Interviewer: The target is acyl carrier protein from Pseudomonas.

Its sequence is: MIMETLEQRVKRVVASELAVDLAQIGNQDSFVGNLGADSLARVELVTALETEFELTIPDDQADSLQTVQQVIDYLRQASEQAVPA

The starting minibinder is: SPERESLRRRVEYMAEFLGEYAAREPDPEVREFAEVVIEEARGEPDYRLGIDLLAILSKPLRAHAAAQ

In silico complex, binder last:
């Protein structure tokens, strides 16, 4: 059984939403500076991440997620801190 | 709900953003099409569907603008 890692899942979503080559996405790439996202693409990306991971990212947290690694770190931390409502 | 309000704000942000592209579009057929899609998204009660509609419009509208 082959499972995607968190990093792989994030990069797949980024590649799809920003129309970039999955193989060319580096963890330290910024969405704006390296991957060519504008303000609209960032909103689309956040929404796609919420769908993929079945969670809600508060607007103030979403604003701080500027790189692929920051998204990975946020999602890893959210899964470790998850508390049922 | 905070989640629903966040999605509503995204629809409004995207609609405003794409509205500026549409307003500057010299081709009346492209402009009118973009305005119709934006209006449909603004009226859509399912905000995630509205976001999806605007995302579908976004890429071709912005690509058309860049070609000018």
């Amino acid at each position: 059984m082959i499972m995607e890692t968190l990093e792989q899942r994030v990069k797949r979503v980024v590649a799809s939403e920003l129309a970039v080559d999955l193989a060319q996405i580096g963890n330290q790439d910024s969405f704006v500076g390296n991957l060519g996202a504008d303000s609209l693409a960032r909103v689309e990306l956040v929404t796609a991440l919420e769908t993929e991971f079945e969670l809600t990212i508060p607007d103030d947290q979403a604003d701080s997620l500027q790189t692929v690694q920051q998204v990975i770190d946020y999602l890893r931390q959210a899964s470790e801190q998850a508390v049922p409502a | 709900s905070p989640e629903r309000e966040s999605l509503r704000r995204r629809v409004e942000y995207m609609a405003e953003f794409l509205g500026e592209y549409a307003a500057r579009e010299p081709d009346p057929e492209v402009r009118e099409f973009a305005e119709v899609v934006i209006e449909e998204a603004r009226g859509e009660p399912d905000y995630r569907l509205g976001i999806d509609l605007l995302a579908i419009l976004s890429k071709p509208l912005r690509a058309h603008a860049a070609a000018q």

Designer: All structures and outcomes here are computed, not measured, and may be mistaken.

Interviewer: What do the binder swaps S58->N and R62->N do?

Designer: The mutant ranks far below the starting design, which remains our baseline. In binder helix 3, R62 forms a salt bridge with target D38 and rests against target L40, while binder S58 only grazes target L40 and E44. The mutant has no reliable placement. Short, neutral asparagine cannot form that bridge, which may contribute.

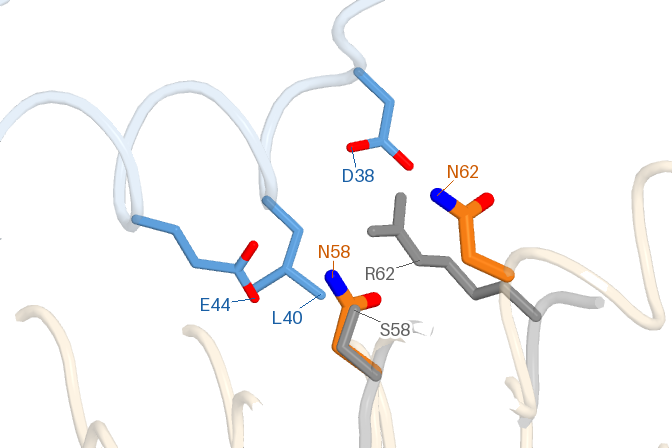
Binder R62->N and S58->N on the earlier pose near target D38, L40 and E44, with old side chains gray, new ones orange and target residues blue. The close-ups each come from a single predicted structure, whose polar contacts are dashed; the text goes by what most predictions agree on, which may be fewer bonds.

Interviewer: What about M14->Y in binder helix 1?

Designer: It scores about level, so the baseline stays. Methionine lies against target L40, V43 and E44, and the larger tyrosine also reaches T47. However, binder R10 loses contact with target V43 and T47, and binder Y13 loses its hydrogen bond to target S39. These losses may offset the new contacts.

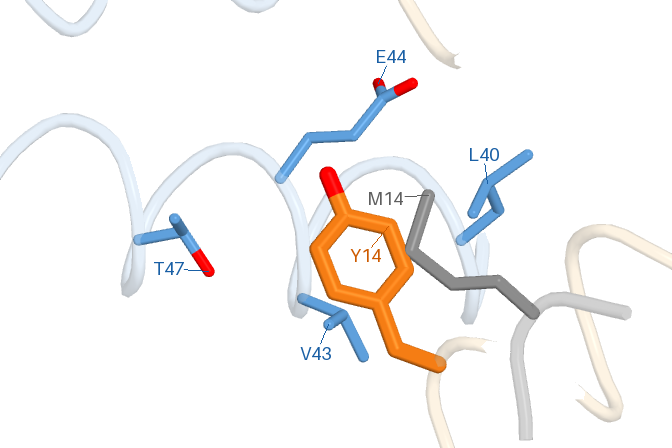
Binder M14->Y beside target L40, V43, E44 and T47.

Interviewer: And F17->I, further along that helix?

Designer: The ranking is essentially unchanged, and the swap is not kept. Both side chains touch target L40, suggesting that this hydrophobic contact does not require an aromatic ring.

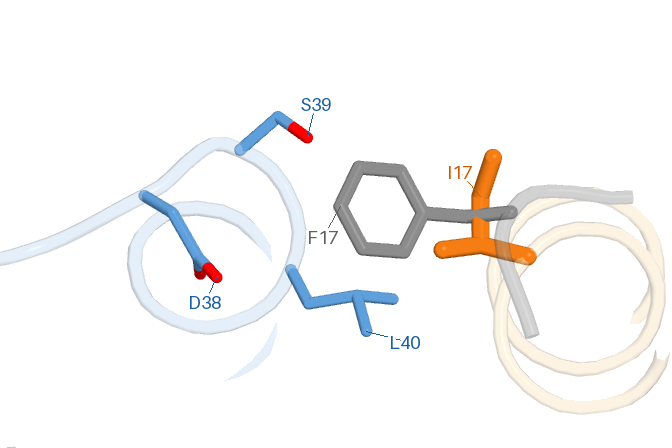
Binder F17->I beside target D38, S39 and L40.

Interviewer: Suppose M14->Y comes with E25->D?

Designer: That is a predicted gain, and both swaps enter the baseline. Binder Y14 again spans target L40, V43, E44 and T47, while binder F17 adds contact with target S39 and V43. Since tyrosine alone makes little difference, E25->D appears to tip the balance. Yet that binder loop position has no lasting target contact before or after, so the reason is unclear.

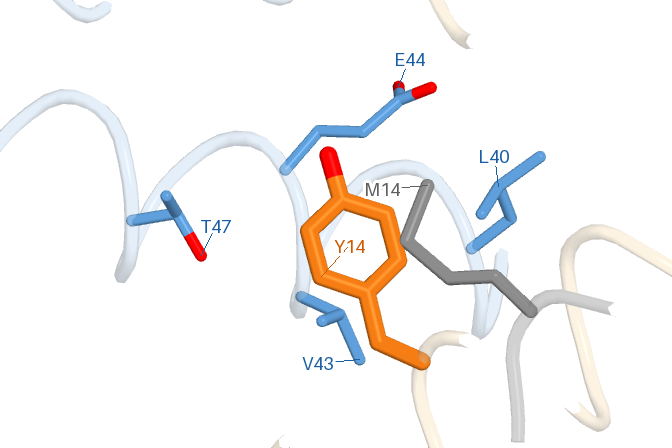
Binder M14->Y with target L40, V43, E44 and T47.

Interviewer: How do Y13->H and L18->Y fare?

Designer: They rank much lower and are dropped. In baseline helix 1, Y13 only brushes target D59, while binder L18 sits against target L40. The mutant cannot be placed with confidence. Tyrosine may be too bulky for the leucine's space, but the histidine could also be responsible.

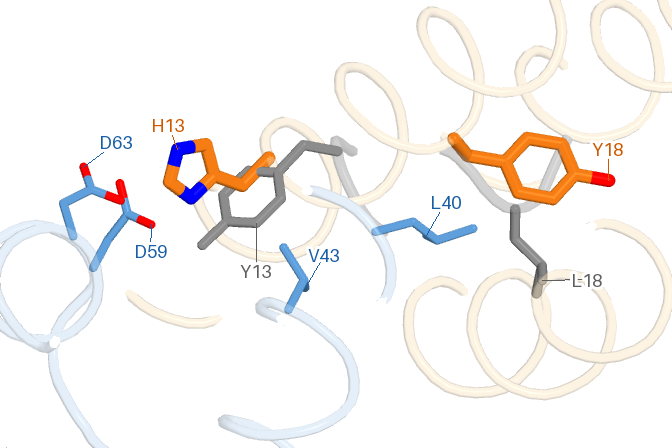
Binder Y13->H and L18->Y near target L40, V43, D59 and D63.

Interviewer: What happens with Y14->W and R48->K?

Designer: The modelled interaction gets much weaker, so the baseline holds. Binder Y14 covers the target patch around V43, and binder R48, in helix 3, pairs with target E50. No dependable arrangement emerges after the swaps. Tryptophan might crowd the patch, or the shorter lysine might reach the glutamate less easily.

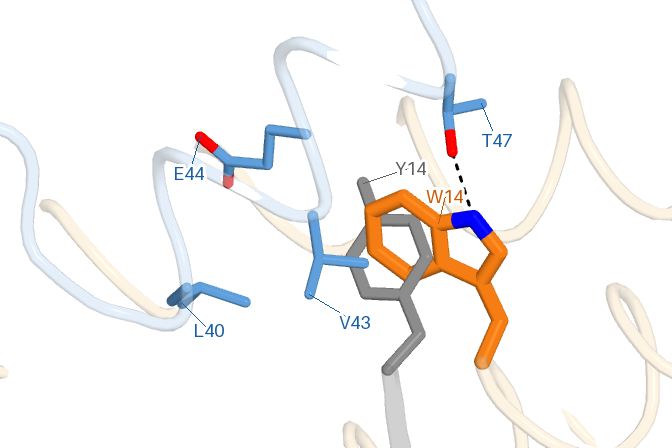
Binder Y14->W beside target L40, V43, E44 and T47.

Interviewer: And R9->Y together with R62->Y?

Designer: They bring a large predicted loss, and neither is kept. Binder R9, in helix 1, forms a salt bridge with target D59, and binder R62 does so with target D38 and E44. The mutant's position is uncertain, but removing positive charges that face an acidic surface is a plausible cause.

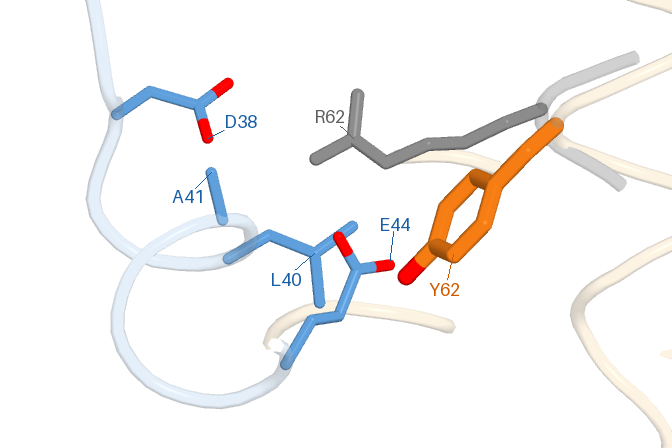
Binder R62->Y, overlaid on the earlier pose, near target D38, L40, A41 and E44.

Interviewer: What comes of Y14->Q with R62->K?

Designer: This mutant scores far below the baseline and is set aside. Glutamine removes the ring lying across target L40, V43, E44 and T47. Lysine keeps the charge but lacks arginine's broad hydrogen-bonding tip, which meets target D38 and E44. Either could matter, and there is no trustworthy model of the new contacts.

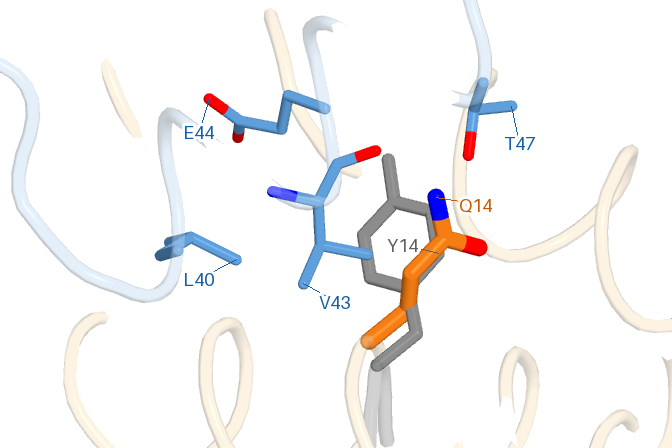
Binder Y14->Q, overlaid on the earlier pose, with target L40, V43, E44 and T47.

Interviewer: How about R9->K, R10->W and Y21->I, all in helix 1?

Designer: The ranking falls sharply, leaving the baseline in place. Binder R9 pairs with target D59, and binder Y21 touches target L40. Binder R10 bridges to target E50 and hydrogen-bonds to the backbone of target I57. The mutant finds no convincing fit. Neutral tryptophan cannot replace that salt bridge, though its share of the loss is unknown.

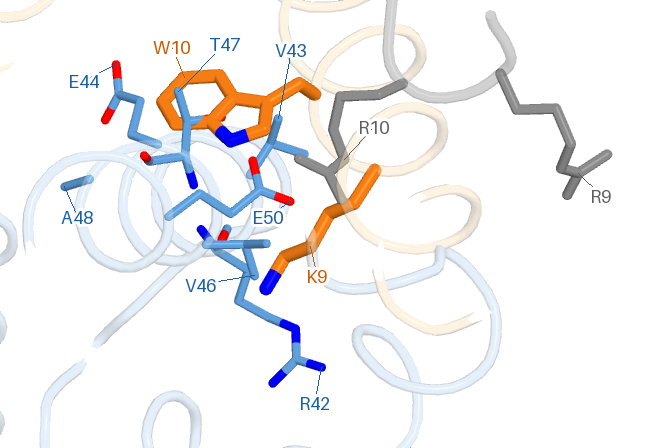
Binder R10->W and R9->K on the earlier pose, near target residues including V43, T47 and E50.

Interviewer: What does F17->L do?

Designer: The modelled interaction gets stronger, and L17 joins the baseline. Phenylalanine contacts target S39, L40 and V43, whereas leucine keeps S39 and L40. Binder S6 also regains a hydrogen bond to target D59. Isoleucine makes no real difference in the starting design, so leucine's shape or greater preference for helices may help, although the backgrounds differ.

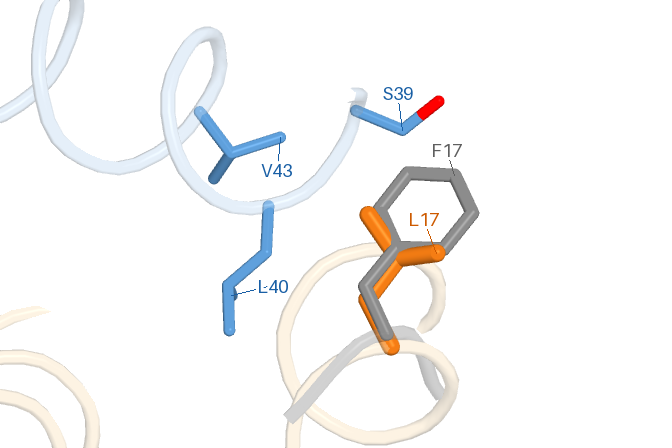
Binder F17->L beside target S39, L40 and V43.

Interviewer: And E3->D, L7->E and Y21->N?

Designer: That mutant ranks far lower and is discarded. In binder helix 1, E3 hydrogen-bonds to target T56, but the shorter aspartate makes no consistent contact. Binder L7 and Y21 rest on target T56 and L40 respectively, and their replacements hardly reach them. Shorter or more polar side chains seem to loosen both ends of the helix's contact surface.

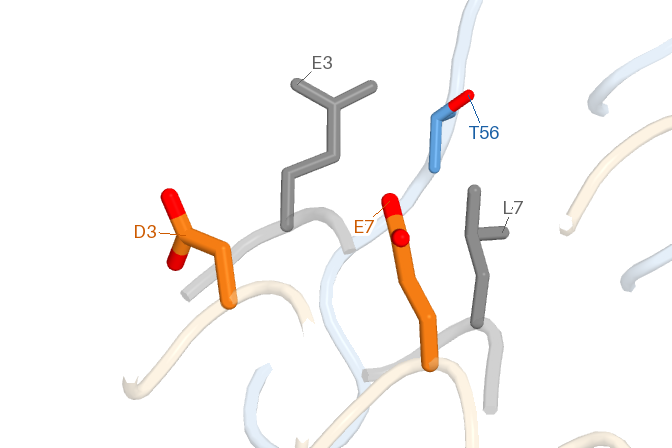
Binder L7->E and E3->D near target T56.

Interviewer: What about Y14->R alone?

Designer: It is a large predicted loss, so tyrosine stays. Its contacts with target L40, V43 and E44 give way to an unresolved placement. Although target E44 offers a negative charge, the neighbouring hydrophobic side chains probably suit tyrosine or methionine better than charged arginine.

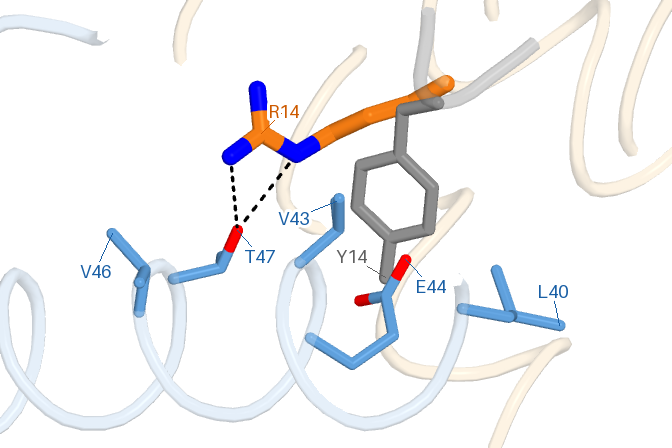
Binder Y14->R with target L40, V43, E44, V46 and T47.

Interviewer: How does a mutant with S6->N, L49->R and P60->R compare?

Designer: It scores above the baseline and replaces it. In helix 1, binder N6 keeps serine's hydrogen bond to the backbone of target D59, and trades the side-chain bond for packing against target P58 and D59. Binder positions 49 and 60 make no persistent target contact before or after. Removing proline may steady helix 3, and positive charge may suit the acidic target, but no swap can be credited alone. The gain comes despite binder E3 and L7 losing their packing against target T56, and binder R62 its bridge to target D38.

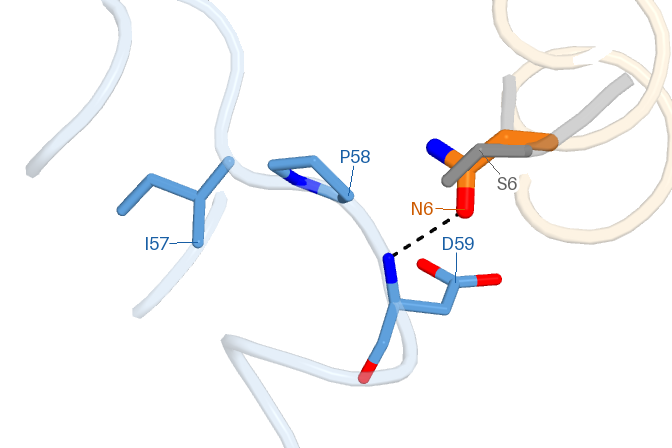
Binder S6->N beside target I57, P58 and D59.

Interviewer: What follows from R10->L and Y14->F?

Designer: The modelled interaction becomes far weaker, and both are dropped. Binder R10 bridges to target E50 and D59 and bonds to the target I57 backbone, none of which leucine's side chain can do. Phenylalanine keeps the ring that lies over target V43 but lacks the hydroxyl. With no credible placement and both swaps made together, their effects remain entangled.

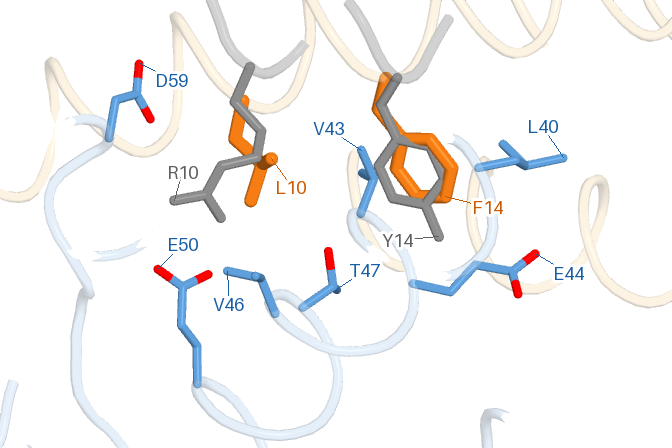
Binder Y14->F and R10->L near target residues including L40, V43, E50 and D59.

Interviewer: And R10->K with R48->T?

Designer: It ranks lower, so the baseline is unchanged. Binder K10 keeps the bridge to target E50 and adds a hydrogen bond to target T47, but loses target V43, I57 and D59. Binder T48 gives up arginine's links to target E50 and T56. The thinner polar network probably explains the loss, through either swap or both.

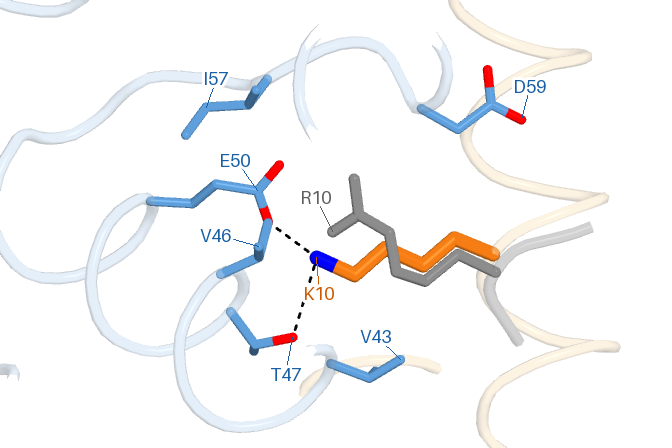
Binder R10->K with target V43, V46, T47, E50, I57 and D59.

Interviewer: What do N6->A, L17->Y and S58->Y do?

Designer: They score far below the baseline and are not carried forward. The binder sits differently, with position 6 leaving target P58 and D59, and position 17 leaving target S39 and L40. Binder Y58 lies against target V43 and E44 but lacks serine's hydrogen bond to E44. The bulkier tyrosines may force the shift, though alanine's lost contacts could contribute.

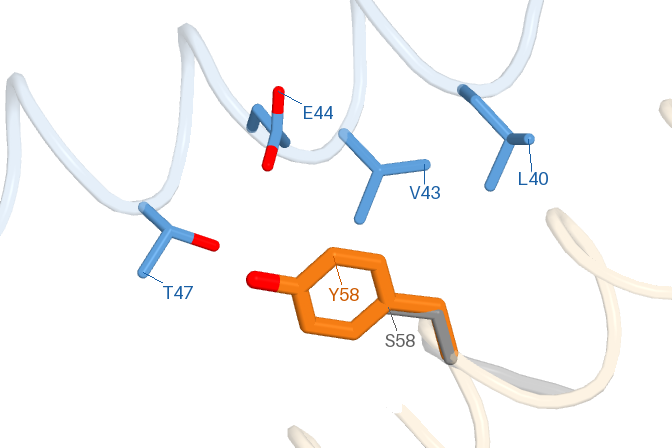
Binder S58->Y, with the old binder overlaid on the new pose, near target L40, V43, E44 and T47.

Interviewer: Which design comes out best overall?

Designer: The one carrying S6->N, M14->Y, F17->L, E25->D, L49->R and P60->R. It ranks far above the start, and its interface is predicted with confidence.

Its sequence is: SPERENLRRRVEYYAELLGEYAARDPDPEVREFAEVVIEEARGEPDYRRGIDLLAILSKRLRAHAAAQ

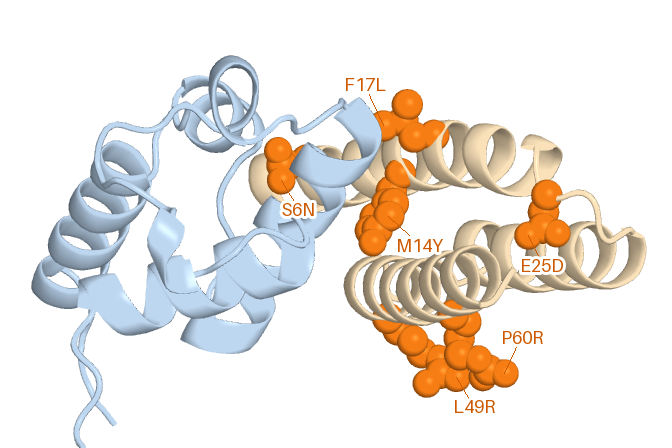
The whole final complex, with the target pale blue, the binder pale orange and side chains that differ from the start as orange spheres.

Interviewer: So what does this target want from a binder?

Designer: The predictions favor covering the hydrophobic patch at target L40 and V43 while pairing with the acidic residues around it. Binder Y14 spans the patch, binder L17, L18 and Y21 gather around target L40, and binder I51 meets target T47. Leucine at 17 is the only side chain to bring a gain as a lone swap.

Around that patch, they favor arginine at binder 10 for target E50 and D59, at binder 48 for target E50 and T56, and at binder 62 for target E44. Small polar side chains complete the interface, with binder N6 bonding to the backbone of target D59 and binder S58 to target E44.

They disfavor arginine at binder 14. Less certainly, because those swaps come in groups, they also disfavor replacing the interface arginines, putting tryptophan at 14 or tyrosine at 17, 18 or 58, and trading the ring at 21 for a smaller side chain.